# Fitting a helical minibinder to a bacterial ABM domain

How can a small helical protein cover a surface that is partly oily and partly charged? The target, a bacterial ABM domain-containing protein, presents helices beside a strand, with leucines, methionines and phenylalanines lying among arginines and lysines. A binder has to shield the nonpolar groups from water while leaving the polar ones with suitable partners.

Target sequence: MILVTTRMKVLSEKRLELSQTLTSLSDSTRMEKGCQSCDFCQSIEDENQLFLLEEWDTRENLMTHLKSEHFKVLLGAMNFLQEPYKRMFHTVFYPKGMGKISAGNKRQNLIRLSSNL

Starting binder, 91 residues: MTLEEKIKKEIIEKRKEYYKKKAEGKPSEELENLSLEIKELILSLIYRNIDKIRKKYKNPDEKISKLKKVIDQIPYKSFEELYKEFEEILK

Here is the predicted structure of the unmutated complex.
Amino acid sequence: MILVTTRMKVLSEKRLELSQTLTSLSDSTRMEKGCQSCDFCQSIEDENQLFLLEEWDTRENLMTHLKSEHFKVLLGAMNFLQEPYKRMFHTVFYPKGMGKISAGNKRQNLIRLSSNL
Amino acid sequence: MTLEEKIKKEIIEKRKEYYKKKAEGKPSEELENLSLEIKELILSLIYRNIDKIRKKYKNPDEKISKLKKVIDQIPYKSFEELYKEFEEILK
């Protein structure tokens, strides 16, 4: 599985417009073949620090996404940033003993995180 | 510095990282992921230049067609080949 992280520092005056765009973009991207998840996130500590977190089943399906109209929207979003976004690709593996459980199991996506740290 | 110049700077930096990791014998998956990151930045430059060409020229079709062919070759060519072709089209 490929984890894609997109780090964006938005111009304050463009934040609401970009956030609306990224919300719509994440909804559309999530429906693409091979997309396992796509989440738009905002840092609690810095409202201008935005993230897209994407999980793709194969590099081939991710390559197809890079040619999509949805990805062109992300490229256009760069005009709203203080600097170019930073995208990083990571190969991730399921923990030993969990590889038999489908990544599509919705119950595993409901992990509640404690903020006690 | 323009957005395009910043993207080119990031391509240069990631290219340096790629060859450093290759020389260190890093796993091929790590090198493939970094190669794809570089190709994505090249794709960003191509789309930005397509938009400029459409706005600048009355008959932009030849340059745009050549740039679209570079996009089609992303799965088949190295990031070095793709970047060289991109630059040659824009001369």

All structures and outcomes here come from prediction, and none has been measured in an assay.

The binder's second helix supplies most of the starting interface, running from the target's Arg59 and Thr91, past Phe89 and Phe71, to Leu75. Every swap is in the binder, and each mutant is made from and compared with the working design, the best one so far.

## 1. Asn33Asp/Glu40Asp/Arg48Lys/Pro75Ala

What happens when three swaps in the second helix are combined with one in a loop?

Result: Predicted affinity is higher, and this mutant becomes the working design. Asn33 hydrogen-bonded to the target's Arg59 and Thr91. The charged Asp33 forms a salt bridge with Arg59 and bonds to Thr91, including its backbone. The shorter Asp40 keeps its salt bridge with target Arg87 but leaves Leu66. Lys48 gives up a hydrogen bond to target Asn79, and Ala75 keeps target Met63 but loses Lys67. The new charge pair is a plausible contributor, though the swaps cannot be credited separately.

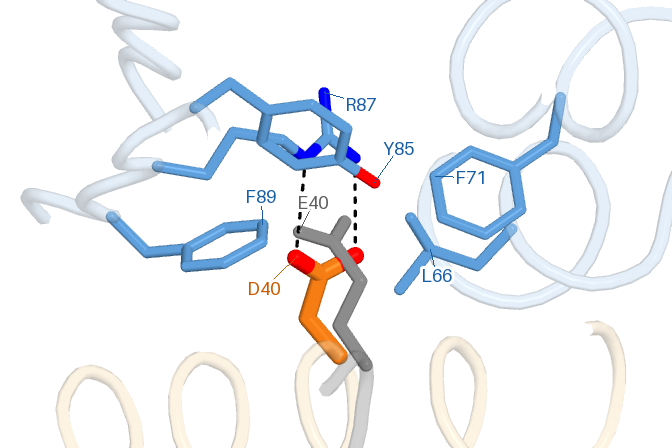
Glu40Asp near target Phe71, Arg87 and Phe89, with the old side chain gray, the new one orange and target residues blue. In every panel, a dashed line is a polar contact in that particular model; the discussion ignores those that don't recur across predictions.

## 2. Leu36Phe

How does an aromatic ring fare in the middle of the second helix?

Result: Computed binding goes down, so Leu36 stays. Phenylalanine keeps leucine's contacts with target Arg59, Met63 and Phe89 and adds Leu62. The contacts alone do not explain the loss, but a rigid ring may fit this space less comfortably.

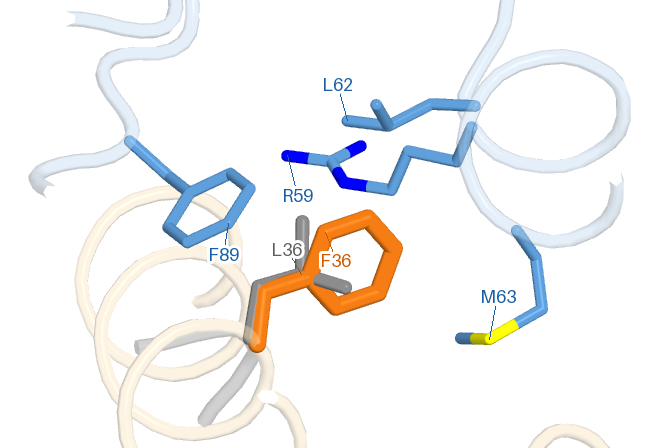
Leu36Phe among target Arg59, Leu62, Met63 and Phe89.

## 3. Asp33Thr

Can a hydroxyl stand in for the carboxylate at position 33?

Result: The swap is expected to reduce affinity and is dropped. Thr33 still touches target Phe89 and hydrogen-bonds to Thr91, but the Arg59 salt bridge, the His90 contact and the bond to Thr91's backbone disappear. This suggests that aspartate earns its place by engaging the arginine and the strand together.

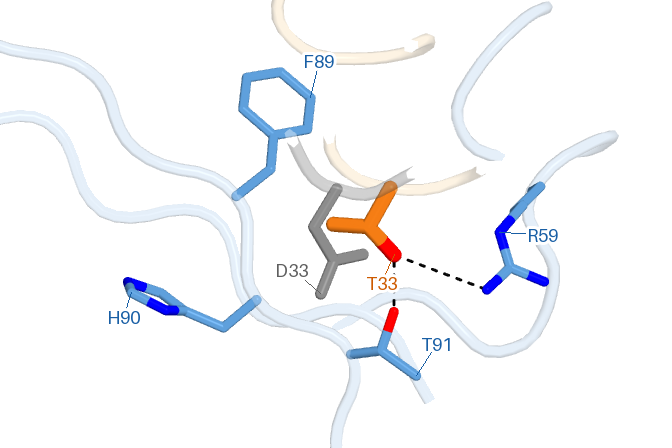
Asp33Thr beside target Arg59, Phe89, His90 and Thr91.

## 4. Glu29Asn/Glu32Gln/Asp33Ala/Glu37Asp

What follows from altering four acidic residues along the second helix?

Result: Predicted affinity is far lower, and the mutant is set aside. No reliable pose emerges, so we can only consider what was there before: Glu29 against target Thr91 and Phe93, Glu32 grazing Arg59, and Glu37 against Phe89. Alanine cannot make Asp33's polar bonds, which may account for part of the loss.

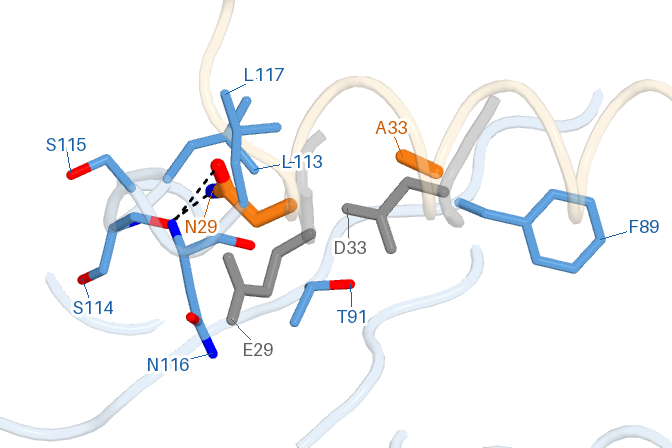
Asp33Ala and Glu29Asn, with target Phe89, Thr91 and Leu113 to Leu117.

## 5. Leu43Glu

What does a negative charge do further along the helix?

Result: Computed binding goes down sharply, and Leu43 is retained. Leucine rested on the target's Leu66 and Phe71, whereas glutamate leaves both and touches Leu75. The binder's Tyr47 also loses its bond to the backbone of target Lys67. Taking a carboxylate out of water without a compensating partner is costly, which probably makes this oily patch inhospitable.

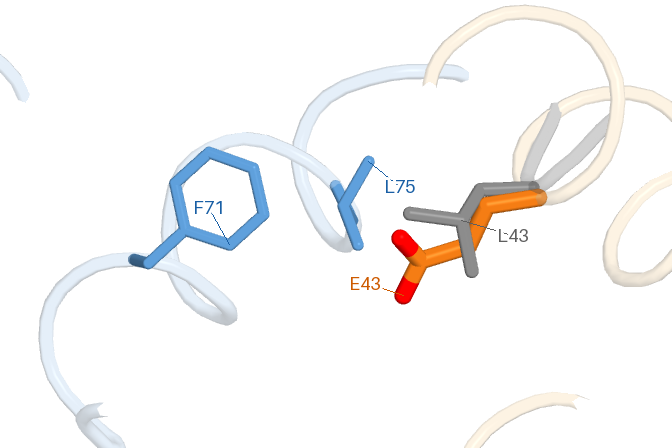
Leu43Glu near target Phe71 and Leu75, with the old binder laid onto the new pose.

## 6. Ser44Val

Does it matter if the neighboring serine becomes a small hydrophobic residue?

Result: Predicted affinity is essentially unchanged, so the working design stands. Serine only brushed target Leu75 and Tyr85, while valine settles against Leu75 and Met78. The added contact brings no evident benefit, perhaps because valine is short and a relatively poor helix former.

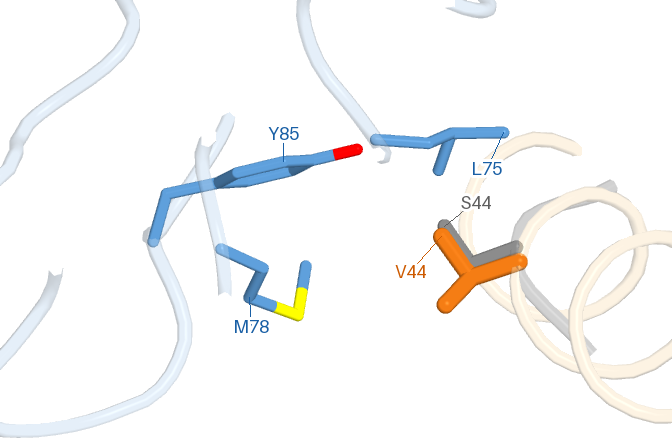
Ser44Val near target Leu75, Met78 and Tyr85.

## 7. Ser44Leu

And what about leucine in the same place?

Result: This swap is expected to enhance affinity, and it joins the working design. Leu44 lies against both Phe71 and Leu75 of the target. Nearby, binder Lys48 now meets Leu75, and Tyr47 bonds to the backbone of target Ser68, although a few contacts elsewhere lapse. Leucine reaches the aromatic ring that valine missed and suits a helix well, and either could explain the difference.

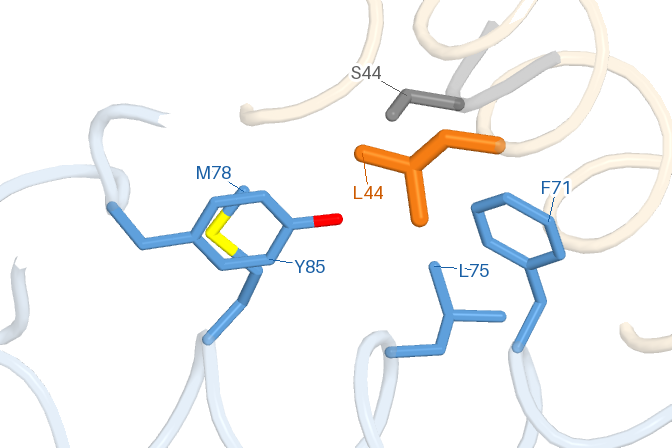
Ser44Leu with target Phe71, Leu75, Met78 and Tyr85.

## 8. Asp33Leu/Asp40Val/Leu44Ile/Ala75Val

How does the binder respond to branched hydrocarbons at these four positions?

Result: Computed binding falls steeply, and none of the swaps is kept. The complex cannot be modelled with confidence. Replacing both aspartates removes the partners of target Arg59 and Arg87, a likely penalty. We cannot separate that from changing Leu44, which met target Phe71 and Leu75, or Ala75, which met Met63.

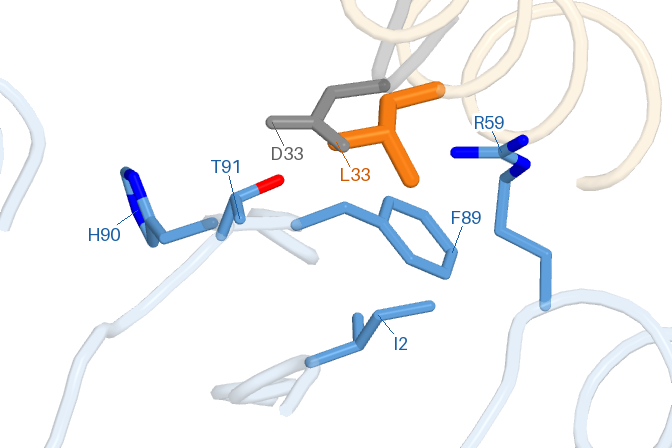
Asp33Leu with target Ile2, Arg59, Phe89, His90 and Thr91.

## 9. Arg15Ile/Asp33Asn/Tyr47Arg/Lys48Val

What if position 33 returns to asparagine alongside three other swaps?

Result: Predicted affinity is lower, leaving the working design as it was. Asn33 hydrogen-bonds to target Arg59 and Thr91 but cannot form a salt bridge. Arg47 touches target Phe71 as tyrosine did, and bonds to the backbone at Leu66 and Lys67 instead of Lys67 and Ser68. Val48 scarcely reaches target Leu75, and position 15, in the first helix, has no lasting contact either way. The loss fits a preference for charge at 33 without isolating it.

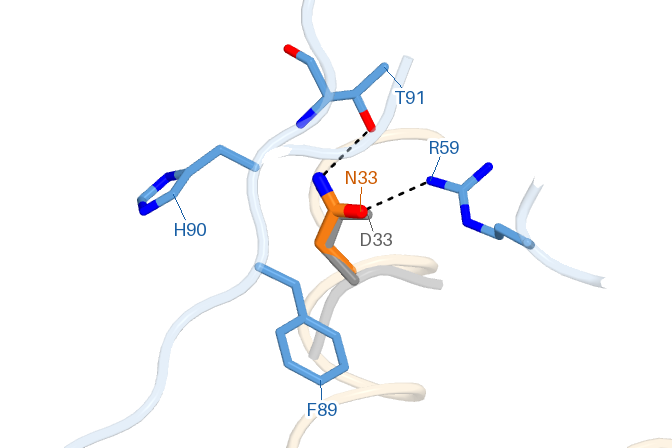
Asp33Asn beside target Arg59, Phe89, His90 and Thr91.

## 10. Glu10Tyr/Glu32Gln/Asp33Trp/Asp51Ser

What comes of trading four acids for two aromatic and two neutral polar residues?

Result: The combination is expected to reduce affinity and is not carried forward. In the first helix, Tyr10 leans on target Lys86, where glutamate made a salt bridge. Gln32 and Trp33 both give up salt bridges with target Arg59, although the tryptophan reaches Ile2 and still bonds to Thr91. Position 51 stays clear of the target. The new packing apparently fails to repay the lost charge pairs.

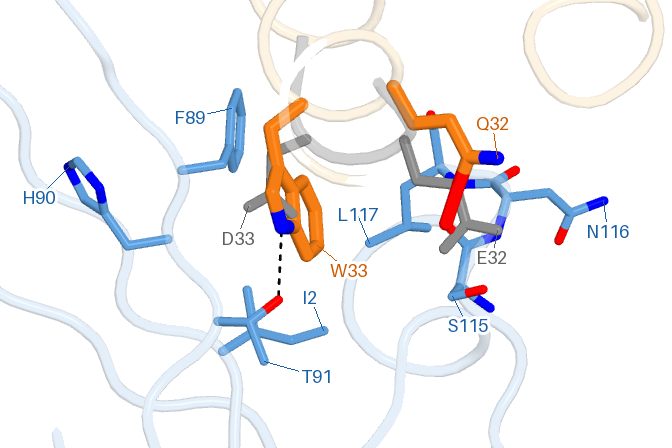
Asp33Trp and Glu32Gln, with target Ile2, Phe89, His90, Thr91 and Ser115 to Leu117.

## 11. Leu43Glu

How does glutamate at 43 behave now that its neighbor is Leu44?

Result: Predicted affinity is again much lower, and the swap is discarded. Glu43 loses target Leu66 and only grazes Phe71. The pose shifts, with binder Leu44 and Lys48 both coming away from target Leu75. A similar loss in two backgrounds strengthens the inference that this position needs a nonpolar side chain.

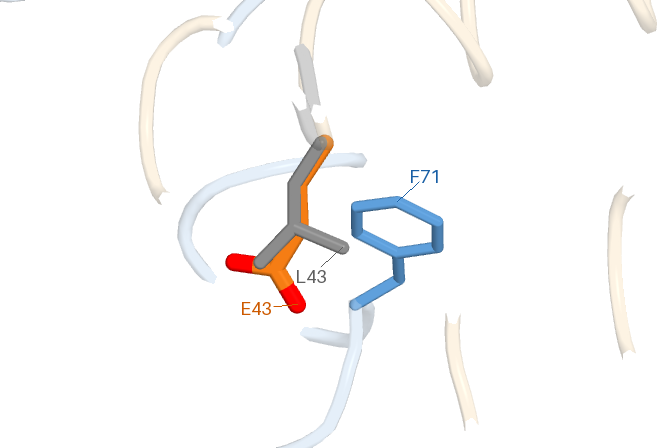
Leu43Glu near target Phe71, with the old binder laid onto the new pose.

## 12. Glu10Leu/Leu36Val/Asp40Asn/Ile71Leu

What is the effect of swaps spread across three helices?

Result: Computed binding goes down a long way, so the working design remains. There is no trustworthy pose to inspect. The swaps remove the acids paired with target Lys86 and Arg87, shorten the side chain resting on Met63 and Phe89, and reshape binder Ile71, which touched target Lys67. Any of these could contribute.

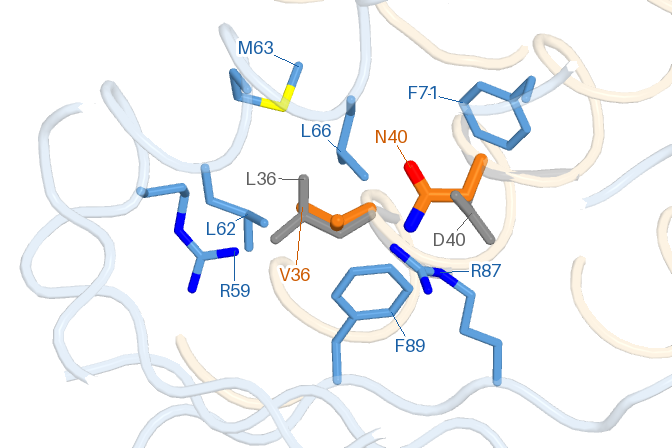
Asp40Asn and Leu36Val laid onto the earlier design's pose, with target Arg59, Met63, Phe71, Arg87 and Phe89.

## 13. Leu43Ile

Can the target distinguish leucine from its isomer at position 43?

Result: Computed binding goes up, and Ile43 enters the working design. It touches the same target residues, Leu66 and Phe71. Binder Glu37 gains contact with target Met88 and a bond to Phe89's backbone, but it did so in the Leu43Glu mutants too. The contacts therefore leave the gain unexplained, though branching nearer the backbone may give a snugger fit.

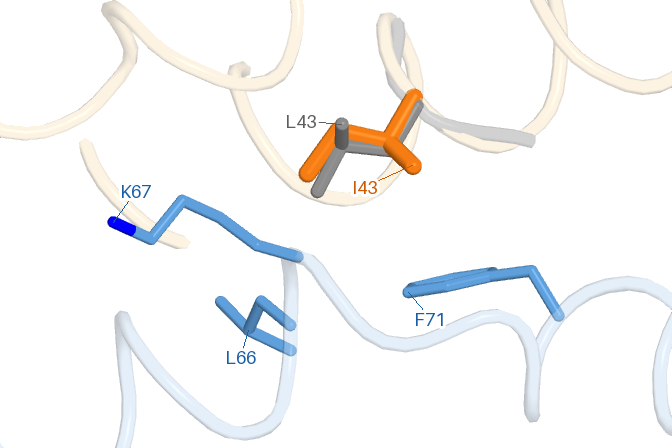
Leu43Ile beside target Leu66, Lys67 and Phe71.

## 14. Glu32Leu

What happens when position 32 alone loses its charge?

Result: Predicted affinity holds about level, and Glu32 stays. Leucine still lies against target Arg59 but cannot make glutamate's salt bridge. That bridge seems dispensable, possibly because binder Asp33 already pairs with the same arginine.

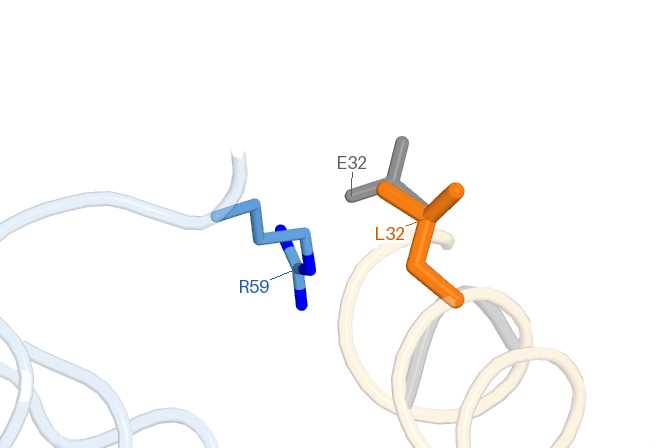
Glu32Leu beside target Arg59.

## 15. Asp33Leu/Leu36Tyr/Ile43Glu/Lys48His

How do four swaps down the contact face of the second helix play out?

Result: They are expected to reduce affinity greatly, and the mutant is abandoned. No dependable pose is found. It loses Asp33's polar bonds, introduces a ring at 36 and puts an acid where Ile43 met target Leu66 and Phe71. Each resembles a single swap that lowered predicted affinity. The role of His48, replacing the lysine on target Leu75, is unknown.

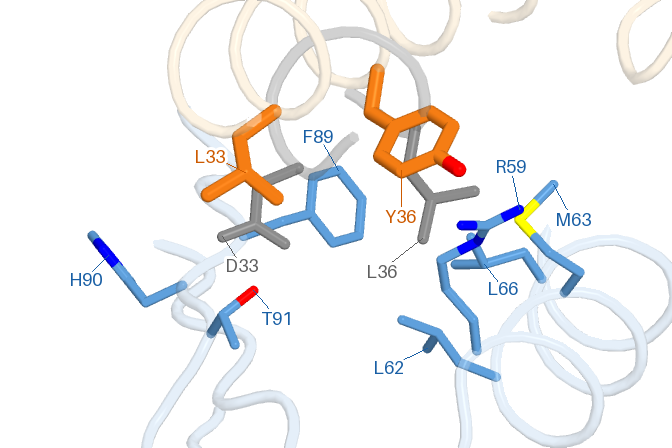
Asp33Leu and Leu36Tyr among target Arg59, Leu62, Met63, Leu66, Phe89 and Thr91.

## 16. Glu32Asp

What if position 32 keeps its charge on a shorter side chain?

Result: Computed binding hardly moves, and the swap is not adopted. Asp32 only skims target Arg59, losing the salt bridge, and binder Glu37 lets go of target Met88 and Phe89's backbone. Neither set of contacts appears essential.

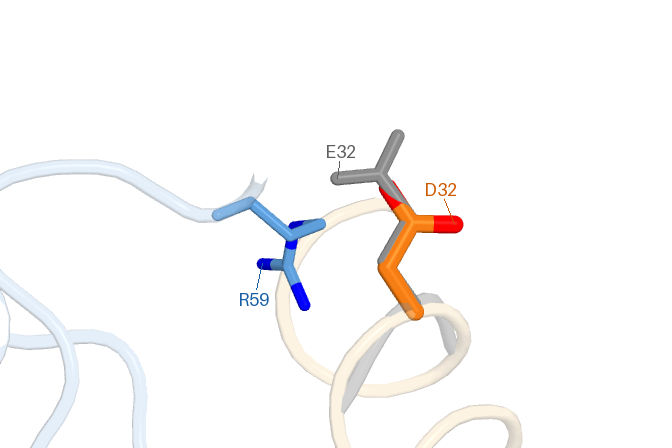
Glu32Asp beside target Arg59.

## 17. Leu44Tyr

How does the complex respond to a larger, aromatic residue at 44?

Result: Predicted affinity is far lower, so Leu44 is kept. Leucine sat against target Phe71, Leu75 and Tyr85. Tyrosine instead meets Met78, Glu83 and Pro84 and bonds to the backbone of Gln82, with the binder in a different pose. The ring is probably too bulky for the original arrangement.

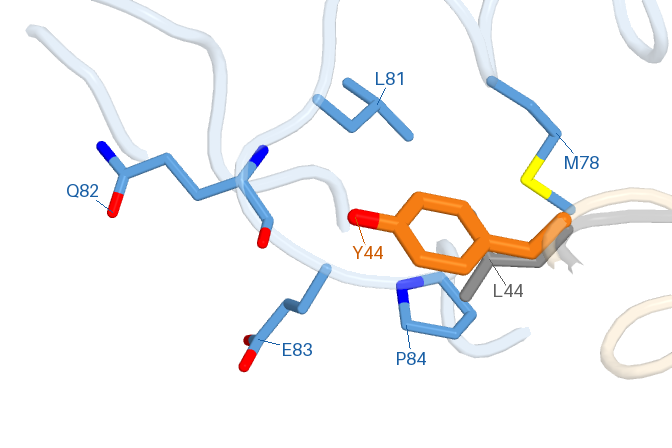
Leu44Tyr with target Met78, Leu81, Gln82, Glu83 and Pro84, the old binder laid onto the new pose.

## 18. Leu36Met

What does an unbranched, flexible side chain do at 36?

Result: No clear change in affinity is predicted, and Leu36 remains. Methionine keeps target Leu62, Met63 and Phe89, exchanging Leu66 for Arg59. It can presumably bend to fit a space that suited phenylalanine less well.

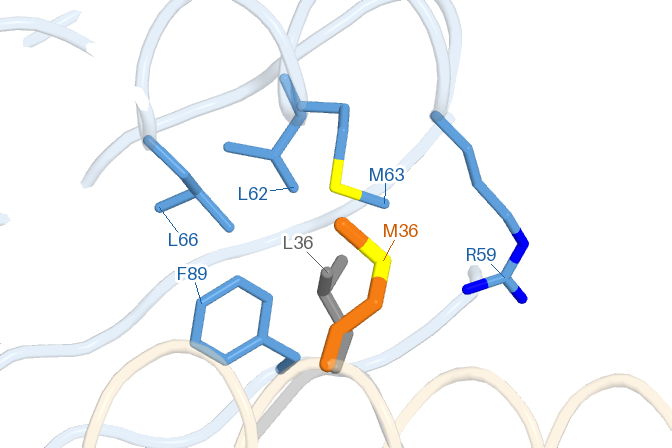
Leu36Met among target Arg59, Leu62, Met63, Leu66 and Phe89.

## 19. Glu32Met

And how does methionine fare at 32?

Result: Computed binding stays about the same, as does the working design. Like leucine, methionine rests on target Arg59 without a salt bridge, supporting the view that this position needs no charge.

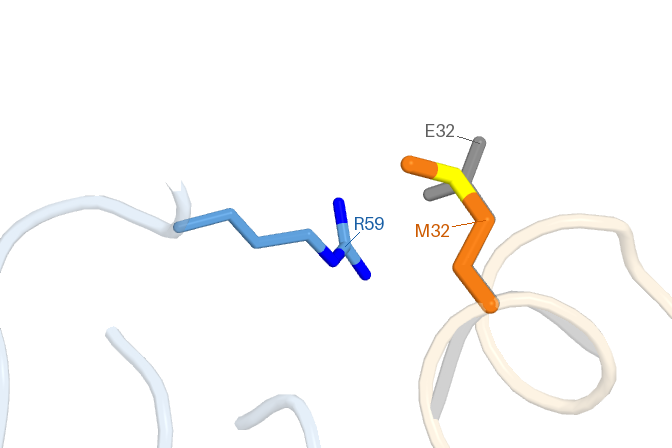
Glu32Met beside target Arg59.

## What the target asks of a binder

The best design is mutant 13, which carries Asn33Asp/Glu40Asp/Leu43Ile/Ser44Leu/Arg48Lys/Pro75Ala. Its interface is modelled with confidence, and its predicted affinity is far higher than that of the starting binder.

Final sequence: MTLEEKIKKEIIEKRKEYYKKKAEGKPSEELEDLSLEIKDLIILLIYKNIDKIRKKYKNPDEKISKLKKVIDQIAYKSFEELYKEFEEILK

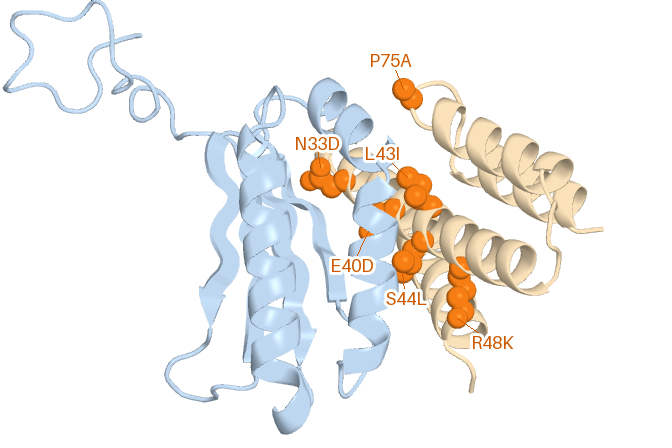
The whole final complex, with the target pale blue, the binder pale orange and side chains that differ from the start as orange spheres.

The predictions favor a helix that combines a polar anchor with a closely fitted nonpolar face. The anchor is binder Asp33, which pairs with target Arg59 and hydrogen-bonds to Thr91. Asp40 adds a salt bridge to target Arg87, although it was never changed alone. Position 32 is permissive, accepting glutamate, aspartate, leucine or methionine.

On the nonpolar face, the predictions favor medium-sized side chains: leucine or methionine at 36 against target Leu62, Met63 and Phe89, isoleucine at 43 against Leu66 and Phe71, and leucine at 44 against Phe71 and Leu75. They count against replacing Asp33 with a neutral residue, placing an acid at 43, and putting aromatic rings at 36 or 44.